The target is an antibiotic biosynthesis monooxygenase from Hyphomicrobiales.

Target sequence: MNQSSTAPGGVARIWRGRTSSTLADEYTRYLYDHGVKKLESLGARGVQMLREDQADSSFFMVTSFWDSMEAMTRWAGADPTRIRHLDKDPEYLLELPSSVQILSVVSCNWILADTMRI

Starting nanobody binder, numbered sequentially along the chain: QVQLQESGGGLVQPGSSLRLSCAASGFDFDRFAMHWVRQAPGKGPEWVSSIIVNGSRTNYATSVKGRFSISRDNPSKTLYLQMNSLRPEDSAVYYCARYKSDFFSWPTSGLLYRGQGTQVTVSS

Modelled complex:
Amino acid sequence: MNQSSTAPGGVARIWRGRTSSTLADEYTRYLYDHGVKKLESLGARGVQMLREDQADSSFFMVTSFWDSMEAMTRWAGADPTRIRHLDKDPEYLLELPSSVQILSVVSCNWILADTMRI
Amino acid sequence: QVQLQESGGGLVQPGSSLRLSCAASGFDFDRFAMHWVRQAPGKGPEWVSSIIVNGSRTNYATSVKGRFSISRDNPSKTLYLQMNSLRPEDSAVYYCARYKSDFFSWPTSGLLYRGQGTQVTVSS
Repeated sequence: MNQSSTAPGGVARIWRGRTSSTLADEYTRYLYDHGVKKLESLGARGVQMLREDQADSSFFMVTSFWDSMEAMTRWAGADPTRIRHLDKDPEYLLELPSSVQILSVVSCNWILADTMRI
Repeated sequence: QVQLQESGGGLVQPGSSLRLSCAASGFDFDRFAMHWVRQAPGKGPEWVSSIIVNGSRTNYATSVKGRFSISRDNPSKTLYLQMNSLRPEDSAVYYCARYKSDFFSWPTSGLLYRGQGTQVTVSS
């Protein structure tokens, strides 16, 4: 495992989704337990789940950070832009997105995943 | 191109039933929640009902709950609204609708694709 988790050259994978406001809290727990934890177990160096609440819907953004495109294949498979929908996503999401955004990490000023535990 | 085409409206008496249909094309229908919205003359649009992508969850406006039923058939790319116990205040143009997707701009608006609508008139 490479210890350059804060160096330029990694990749970020951004998934976005939307639920109704009434399902948002339930989906937060589901997405954490089945999405965020899975990404960590498959080697993501960091995972953020962000949420914005609006009047009738809530938007979610899950950003996972990886050392390389190759490291990401354990989650994404051979096509890294393909979405791996969770089993219950069709019960929660107002839209099943067709792809994710893949970005190069140009700059990062925080320490990711494997350096600090309490 | 997203295309939505509503049908099944008409002139009926109070207490009657109607079933609206919406044929969808130009997009992957089974990836989107779908909605019914109605608009009476001189009034703003009113949300009526929504259904999740696989049909397992539905929501209704208070004014129609218990009388209207939304459903979808994903293989045929068709959305339905069963309207029972119709009242004069249900008279409106009914539209099926889908949110416009823009994940790169962080979708915050309620912008919708909708069809031409189908007229429902409830009068004696």

Nothing here rests on measurement: every structure and every effect on binding is predicted.

## Variant 1: position 108

Per the model, mutating the binder's threonine 108 to alanine probably leaves recognition of the target intact. Thr108, in CDR3, only grazes target Gln54 and Phe59, so there seems little to lose when alanine makes no lasting contact. Some contacts elsewhere lapse without evident cost, including the salt bridge from binder Arg57 to target Glu26. The starting design remains the baseline.

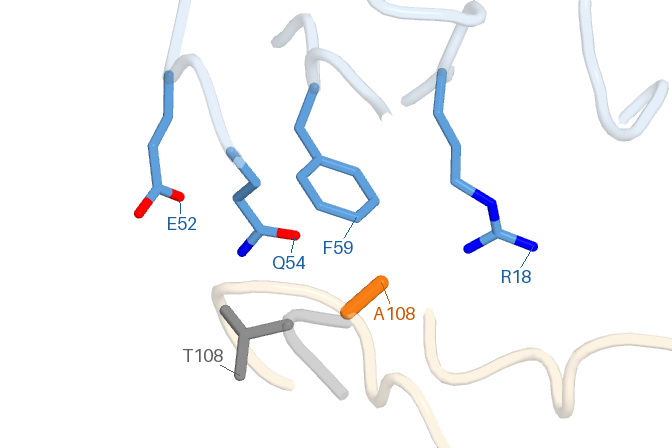
Threonine 108 (gray) to alanine (orange), with target Arg18, Glu52, Gln54 and Phe59 in blue. Each close-up shows one of several predicted models, with close polar atoms joined by dashes; the text counts only contacts that most of the models share.

## Variant 2: positions 32 and 57

After phenylalanine 32 to tyrosine and arginine 57 to glycine, the modelled interface is plausibly less stable. In the baseline, Phe32 of CDR1 rests against target Glu95. Arg57 of CDR2 touches target Leu23 and forms salt bridges with target Glu26 and Glu91, which glycine cannot do. The variant cannot be placed reliably on the target, and either mutation could be responsible. Neither is kept.

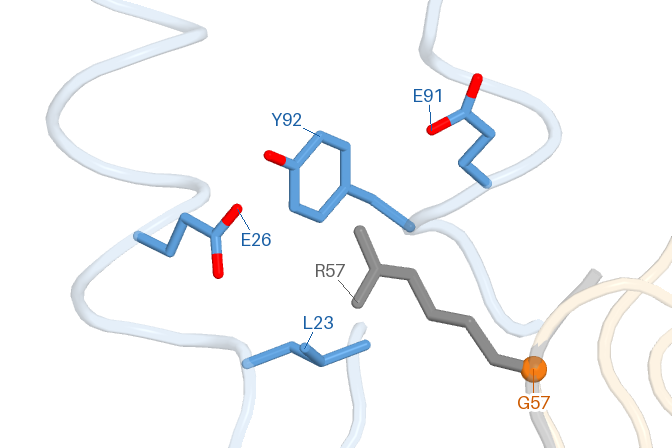
Arginine 57 to glycine, overlaid on the baseline pose, with target Leu23, Glu26, Glu91 and Tyr92.

## Variant 3: position 53

Valine 53 to isoleucine is predicted to help binding. Val53, in CDR2, touches target Pro90 and Leu96. Isoleucine keeps these contacts and also reaches target Leu93, Leu94 and Glu95. Its extra carbon probably fills out this largely hydrophobic surface, outweighing losses elsewhere such as the contact of binder Tyr99 with target Arg18. This variant becomes the baseline.

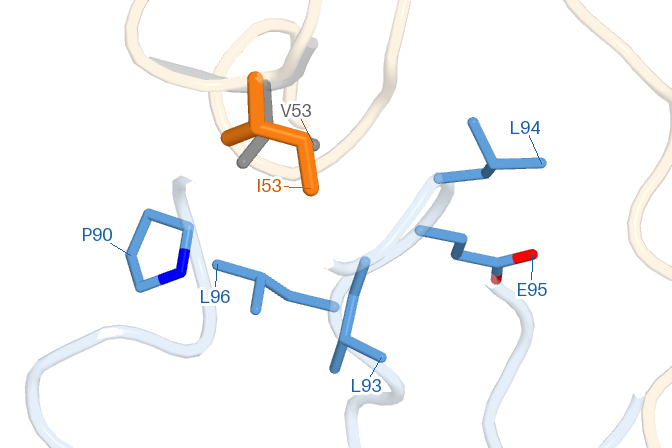
Valine 53 to isoleucine, with target Pro90 and Leu93 through Leu96.

## Variant 4: positions 32 and 54

For phenylalanine 32 to tyrosine with asparagine 54 to tryptophan, the computed outcome is a large loss of target engagement. Binder Phe32 lies against target Glu95, and binder Asn54 against target Pro90, but no dependable arrangement emerges for their replacements. A bulky indole may crowd CDR2, although Tyr32, shared with variant 2, is also a suspect. The baseline stands.

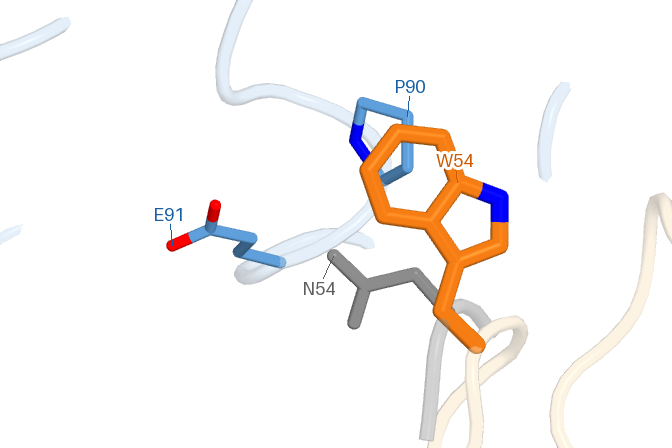
Asparagine 54 to tryptophan, with target Pro90 and Glu91.

## Variant 5: position 32

According to the model, phenylalanine 32 to methionine probably impairs recognition. Methionine still touches target Glu95, and binder Arg57 even regains its salt bridge to target Glu26, so the contacts do not explain the loss. The rigid ring may support CDR1 better than a flexible chain does. Phe32 stays.

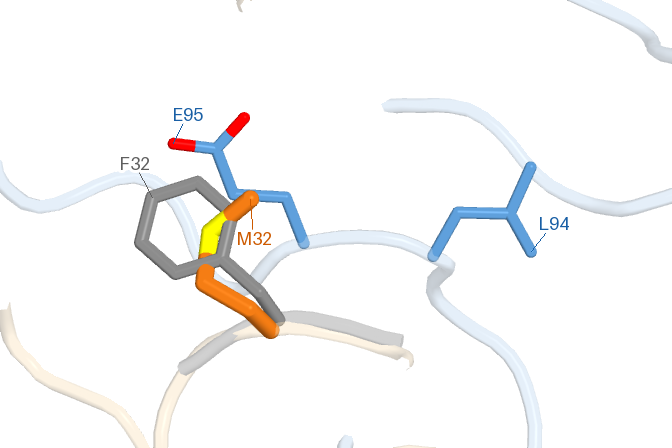
Phenylalanine 32 to methionine, with target Leu94 and Glu95.

## Variant 6: positions 31 and 57

With arginine 31 to tyrosine and arginine 57 to histidine, the predicted interface is plausibly less stable. Binder Arg31 pairs backbone to backbone with target Leu96 and hydrogen bonds to the target's His85 and Pro97 backbone. Binder Arg57 touches target Leu23 and bonds to the backbone of target Glu91. Rings may lack the reach and flexibility of arginine, but the variant's placement is too uncertain to tell. Both arginines stay.

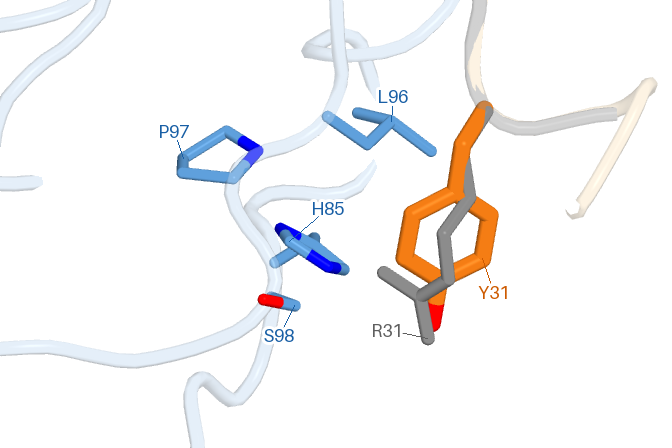
Arginine 31 to tyrosine, with target His85, Leu96, Pro97 and Ser98.

## Variant 7: positions 31 and 99

Arginine 31 to lysine with tyrosine 99 to aspartate is predicted to hurt binding severely. Lysine keeps the charge but lacks the guanidinium group that probably supports bonding to target His85 and Pro97. Tyr99, in CDR3, only brushes target Arg18 and Asp56, and an aspartate there might be repelled by the latter or unsettle its own loop. No reliable complex is available to check either idea, and both mutations are dropped.

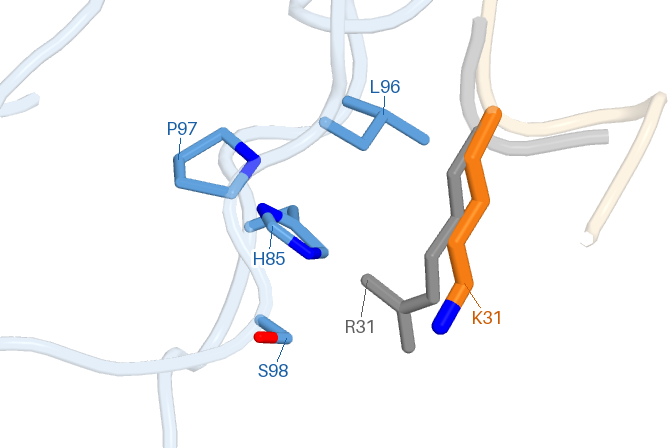
Arginine 31 to lysine, with target His85, Leu96, Pro97 and Ser98.

## Variant 8: positions 32 and 104

The expected result of phenylalanine 32 to glycine with phenylalanine 104 to aspartate is a large loss of engagement. The baseline's rings lie against target Glu95 and Gln101, respectively. With glycine offering no side chain and aspartate a short charged one, that packing presumably disappears, and the binder finds no convincing position. The baseline is unchanged.

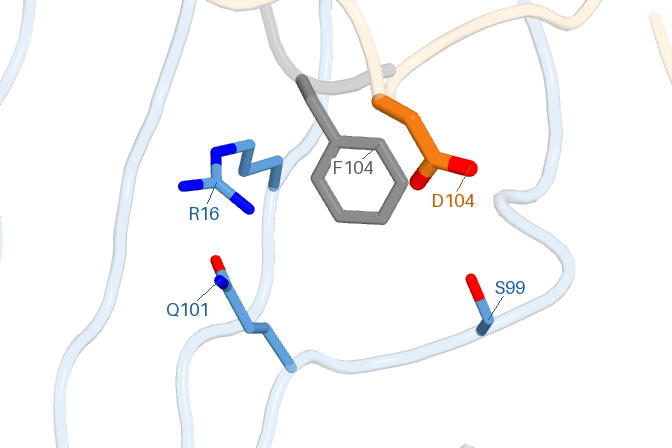
Phenylalanine 104 to aspartate, with target Arg16, Ser99 and Gln101.

## Variant 9: position 104

Per the model, phenylalanine 104 to aspartate alone probably preserves recognition. The contact with target Gln101 goes, as do those of binder Trp106 with target Glu52 and Met61. New salt bridges may compensate, from binder Asp102 to target Arg18 and from binder Arg57 to target Glu26. This points to Gly32, alone or in combination, as the problem in variant 8. The baseline keeps Phe104.

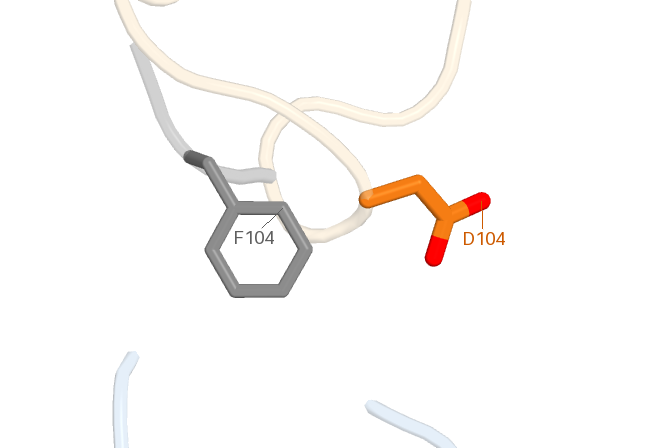
Phenylalanine 104 to aspartate, with the old binder overlaid on the new pose and no target residue near enough to draw.

## Variant 10: positions 52 and 54

After isoleucine 52 to valine and asparagine 54 to serine, the modelled interface is plausibly more stable. Val52 keeps target Glu91 but no longer reaches target Leu94. The backbones of binder Ser54 and Ile53 now hydrogen bond to that of target Pro90, and binder Arg57 regains salt bridges to target Glu26 and Glu91. Smaller side chains may let CDR2 settle closer, though their separate contributions are unknown. Both mutations join the baseline.

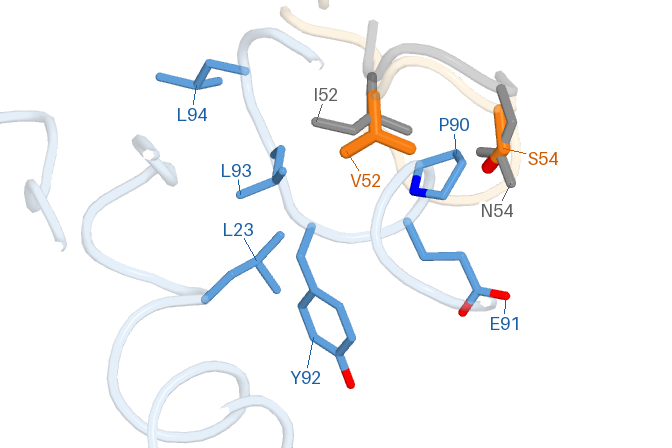
Isoleucine 52 to valine and asparagine 54 to serine, with target Leu23 and Pro90 through Leu94.

## Variant 11: positions 105 and 106

Evaluated together, serine 105 to glutamine and tryptophan 106 to tyrosine help predicted binding. Neither residue at binder position 105 holds a lasting target contact, and Tyr106 only skims target Glu52, as the tryptophan does in the baseline. The contacts leave the gain unexplained, though an effect on the shape of CDR3 is possible. Both mutations are carried forward.

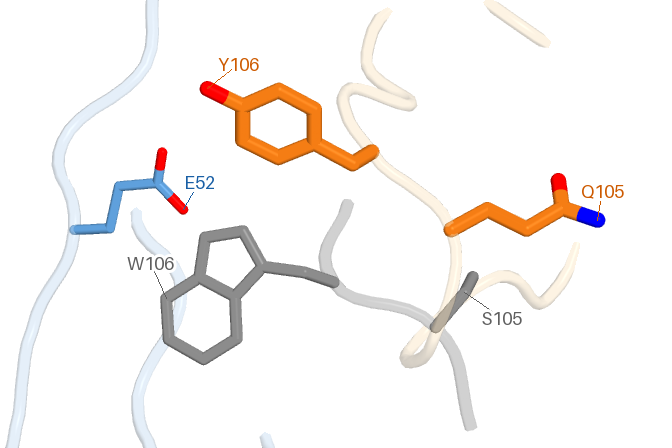
Serine 105 to glutamine and tryptophan 106 to tyrosine, with target Glu52 and the old binder overlaid on the new pose.

## Variant 12: positions 31 and 54

For arginine 31 to asparagine with serine 54 to methionine, the computed outcome is a loss of engagement. Backbone pairing with target Leu96 and Pro90 survives. However, Asn31 lacks the arginine's additional hydrogen bond to the target Leu96 backbone, and binder Ile53 loses touch with target Leu93. Asparagine may be too short, or methionine may nudge CDR2 aside. Neither is kept.

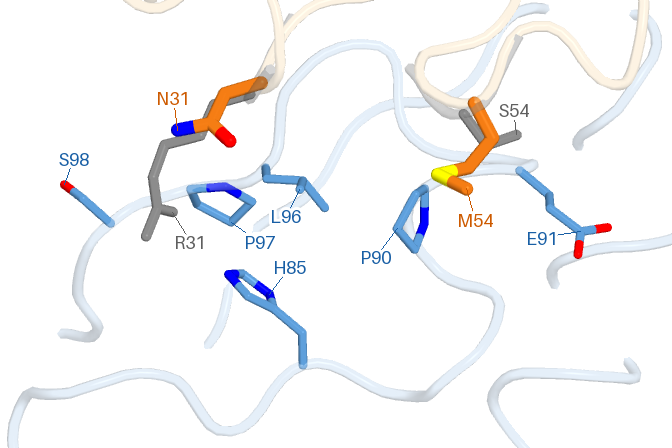
Arginine 31 to asparagine and serine 54 to methionine, with target His85, Pro90, Glu91 and Leu96 through Ser98.

## Variant 13: positions 53 and 103

In the model, isoleucine 53 to phenylalanine with phenylalanine 103 to tyrosine probably impairs recognition greatly. Binder Ile53 fits among target Pro90, Leu93, Glu95 and Leu96, where a ring may be too large. Binder Phe103 lies against target Arg16, Gly17, Glu95 and Pro97, where an added hydroxyl may lack room or a partner. Without a trustworthy placement, both explanations remain guesses. The baseline stands.

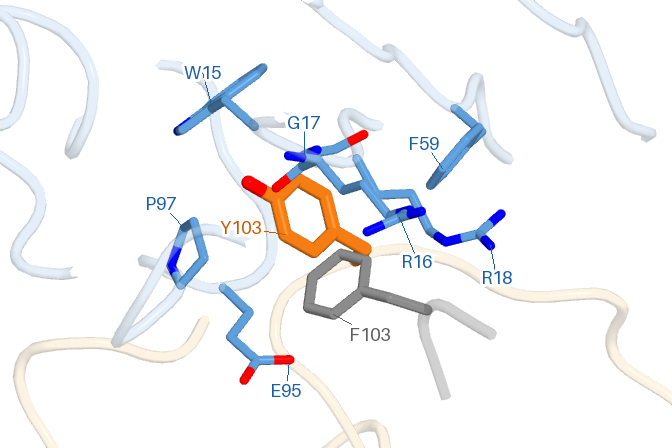
Phenylalanine 103 to tyrosine, overlaid on the baseline pose, with target residues including Arg16, Gly17, Glu95 and Pro97.

## Variant 14: positions 52 and 53

With valine 52 to proline and isoleucine 53 to proline, the predicted interface is plausibly far less stable. Pro52 still touches target Glu91. Pro53, which has no amide hydrogen to donate, loses the backbone bond to target Pro90, and it no longer reaches target Leu93 or Glu95. Binder Ser54 gains a hydrogen bond to target Pro90, while binder Arg57 loses its bond to target Tyr92. Adjacent prolines may also strain the loop. Both are dropped.

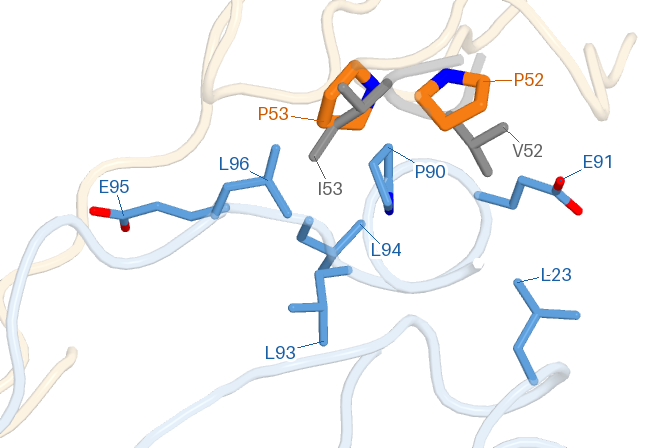
Valine 52 and isoleucine 53 to proline, with target Leu23, Pro90, Glu91 and Leu93 through Leu96.

## Variant 15: positions 107 and 112

Proline 107 to lysine with leucine 112 to glutamate is predicted to help binding. Binder position 107 trades a glancing contact with target Gln54 for an equally faint one with target Arg18, and position 112 has no persistent contact before or after. These contacts do not account for the gain, which might come from a freer or more polar CDR3. Both mutations enter the baseline.

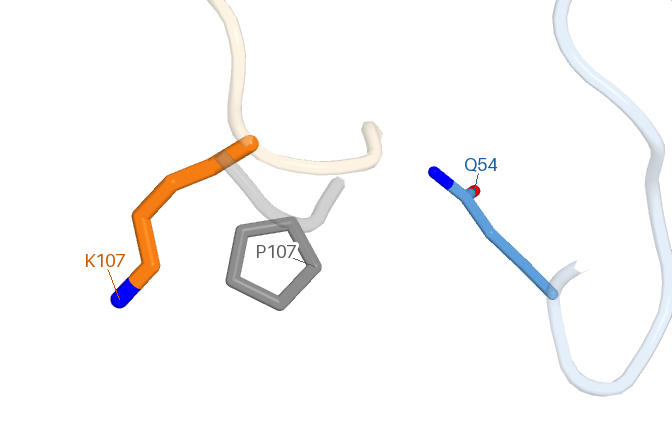
Proline 107 to lysine, with target Gln54.

## Variant 16: positions 33 and 108

The expected outcome of alanine 33 to valine with threonine 108 to methionine is weaker engagement. Val33, in CDR1, keeps the backbone bond and packing with target Leu94, while Met108 leaves target Gln54 for target Arg18 and Leu94. Despite some added packing elsewhere, binder Ile53 loses target Leu93 and binder Arg57 loses target Tyr92. Extra bulk around target Leu94 may shift CDR2. The baseline is retained.

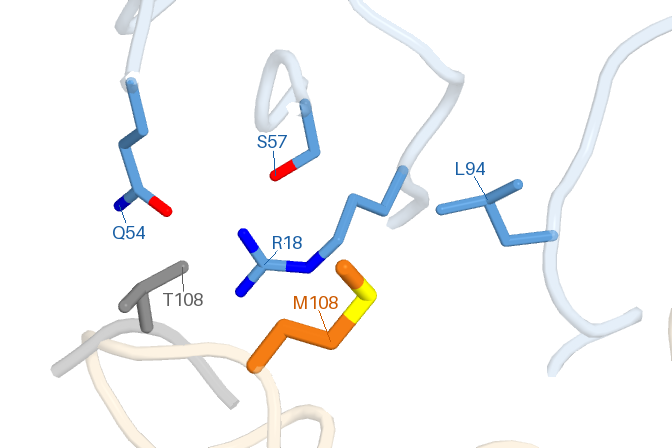
Threonine 108 to methionine, with target Arg18, Gln54, Ser57 and Leu94.

## Variant 17: positions 99 and 100

Per the model, tyrosine 99 to aspartate with lysine 100 to aspartate probably impairs recognition severely. Asp99 keeps the contact with target Leu94 and adds a salt bridge to target Arg18. Asp100, replacing a lysine with no stable contact, bonds to that arginine through its backbone but brings negative charge close to target Glu95. Binder Ser101 also switches its hydrogen bond from target Glu95 to target Arg18.

Repulsion may outweigh the new bonds. Asp99 is also a suspect, since it appears in the large loss of variant 7 too. Neither mutation is kept.

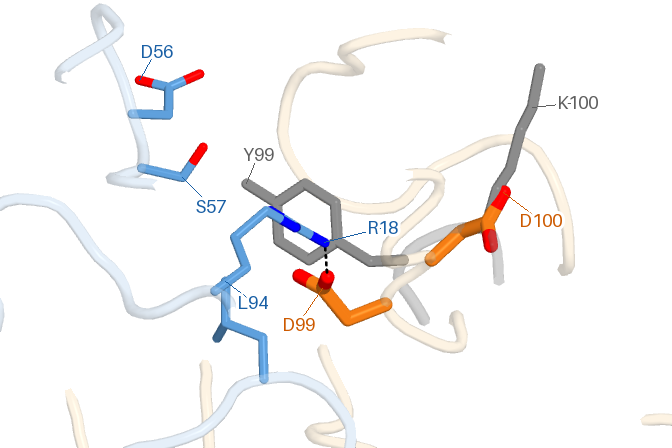
Tyrosine 99 and lysine 100 to aspartate, with target Arg18, Asp56, Ser57 and Leu94.

## Variant 18: positions 59 and 103

After asparagine 59 to serine and phenylalanine 103 to isoleucine, the modelled interface is plausibly as stable as before. Ser59 gives up only a marginal contact with target Thr22. Ile103 loses target Glu95 but keeps target Pro97, and binder Arg57 gains packing against target Glu91. A hydrophobic contact with that proline may be enough at position 103. The baseline does not change.

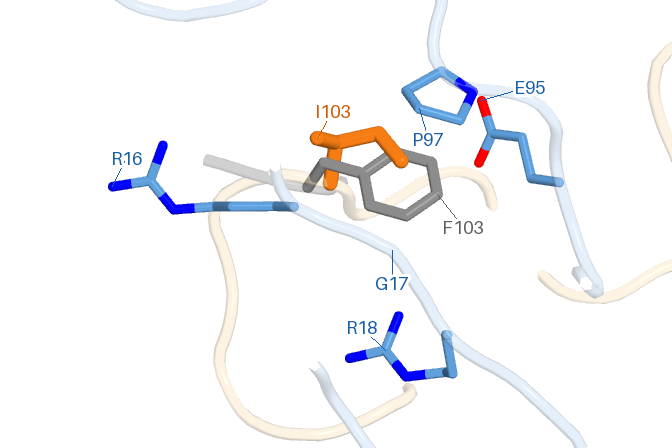
Phenylalanine 103 to isoleucine, with target Arg16, Gly17, Arg18, Glu95 and Pro97.

## The resulting design

The best design overall is variant 15: QVQLQESGGGLVQPGSSLRLSCAASGFDFDRFAMHWVRQAPGKGPEWVSSIVISGSRTNYATSVKGRFSISRDNPSKTLYLQMNSLRPEDSAVYYCARYKSDFFQYKTSGLEYRGQGTQVTVSS

It differs from the start by Val52, Ile53 and Ser54 in CDR2 and by Gln105, Tyr106, Lys107 and Glu112 in CDR3. It is predicted to engage the target far better than the starting design, with moderate confidence in the modelled interface.

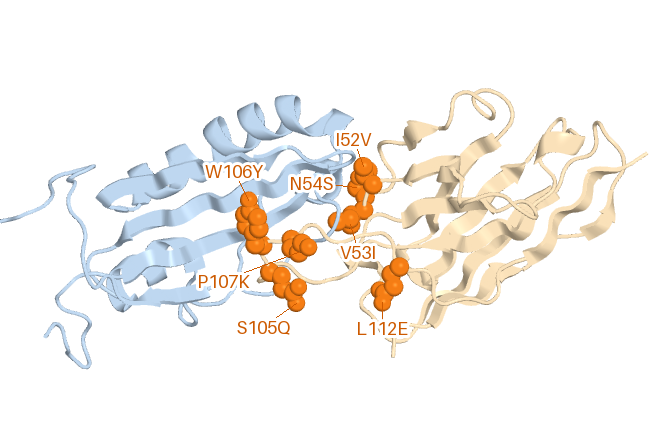
The final complex, with the target in pale blue, the binder in pale orange and side chains that differ from the start as orange spheres.

## What the predictions favor

The predictions favor a binder that grips the target loop from Pro90 to Ser98 through backbone hydrogen bonds. Binder Arg31 pairs with target Leu96, binder Ala33 with target Leu94, and binder Ile53 and Ser54 with target Pro90.

In CDR2, they favor a branched hydrophobic side chain at 53, where isoleucine gives the only gain traced to a single mutation. Its neighbors do well as the compact pair Val52 and Ser54. A long, positive side chain at 57 appears to suit target Glu26, Glu91 and Tyr92. In CDR1, phenylalanine is preferred to methionine at 32, and arginine at 31 offers extra hydrogen bonds to the target backbone, although neither arginine is tested alone.

In CDR3, Tyr99 meets target Leu94, the small polar Ser101 bonds to target Glu95, and a hydrophobic residue at 103 covers target Pro97. Positions 104 and 108 tolerate aspartate and alanine, respectively. The pairs Gln105 with Tyr106 and Lys107 with Glu112 are favored for reasons the contacts do not reveal.

The warnings come from paired mutations and are therefore less certain. The predictions disfavor glycine or tyrosine at 32, prolines at 52 and 53, large side chains at 54, a ring at 53 combined with tyrosine at 103, and added bulk at 33 and 108. They also disfavor aspartates at 99 and 100, even when these bring a new salt bridge.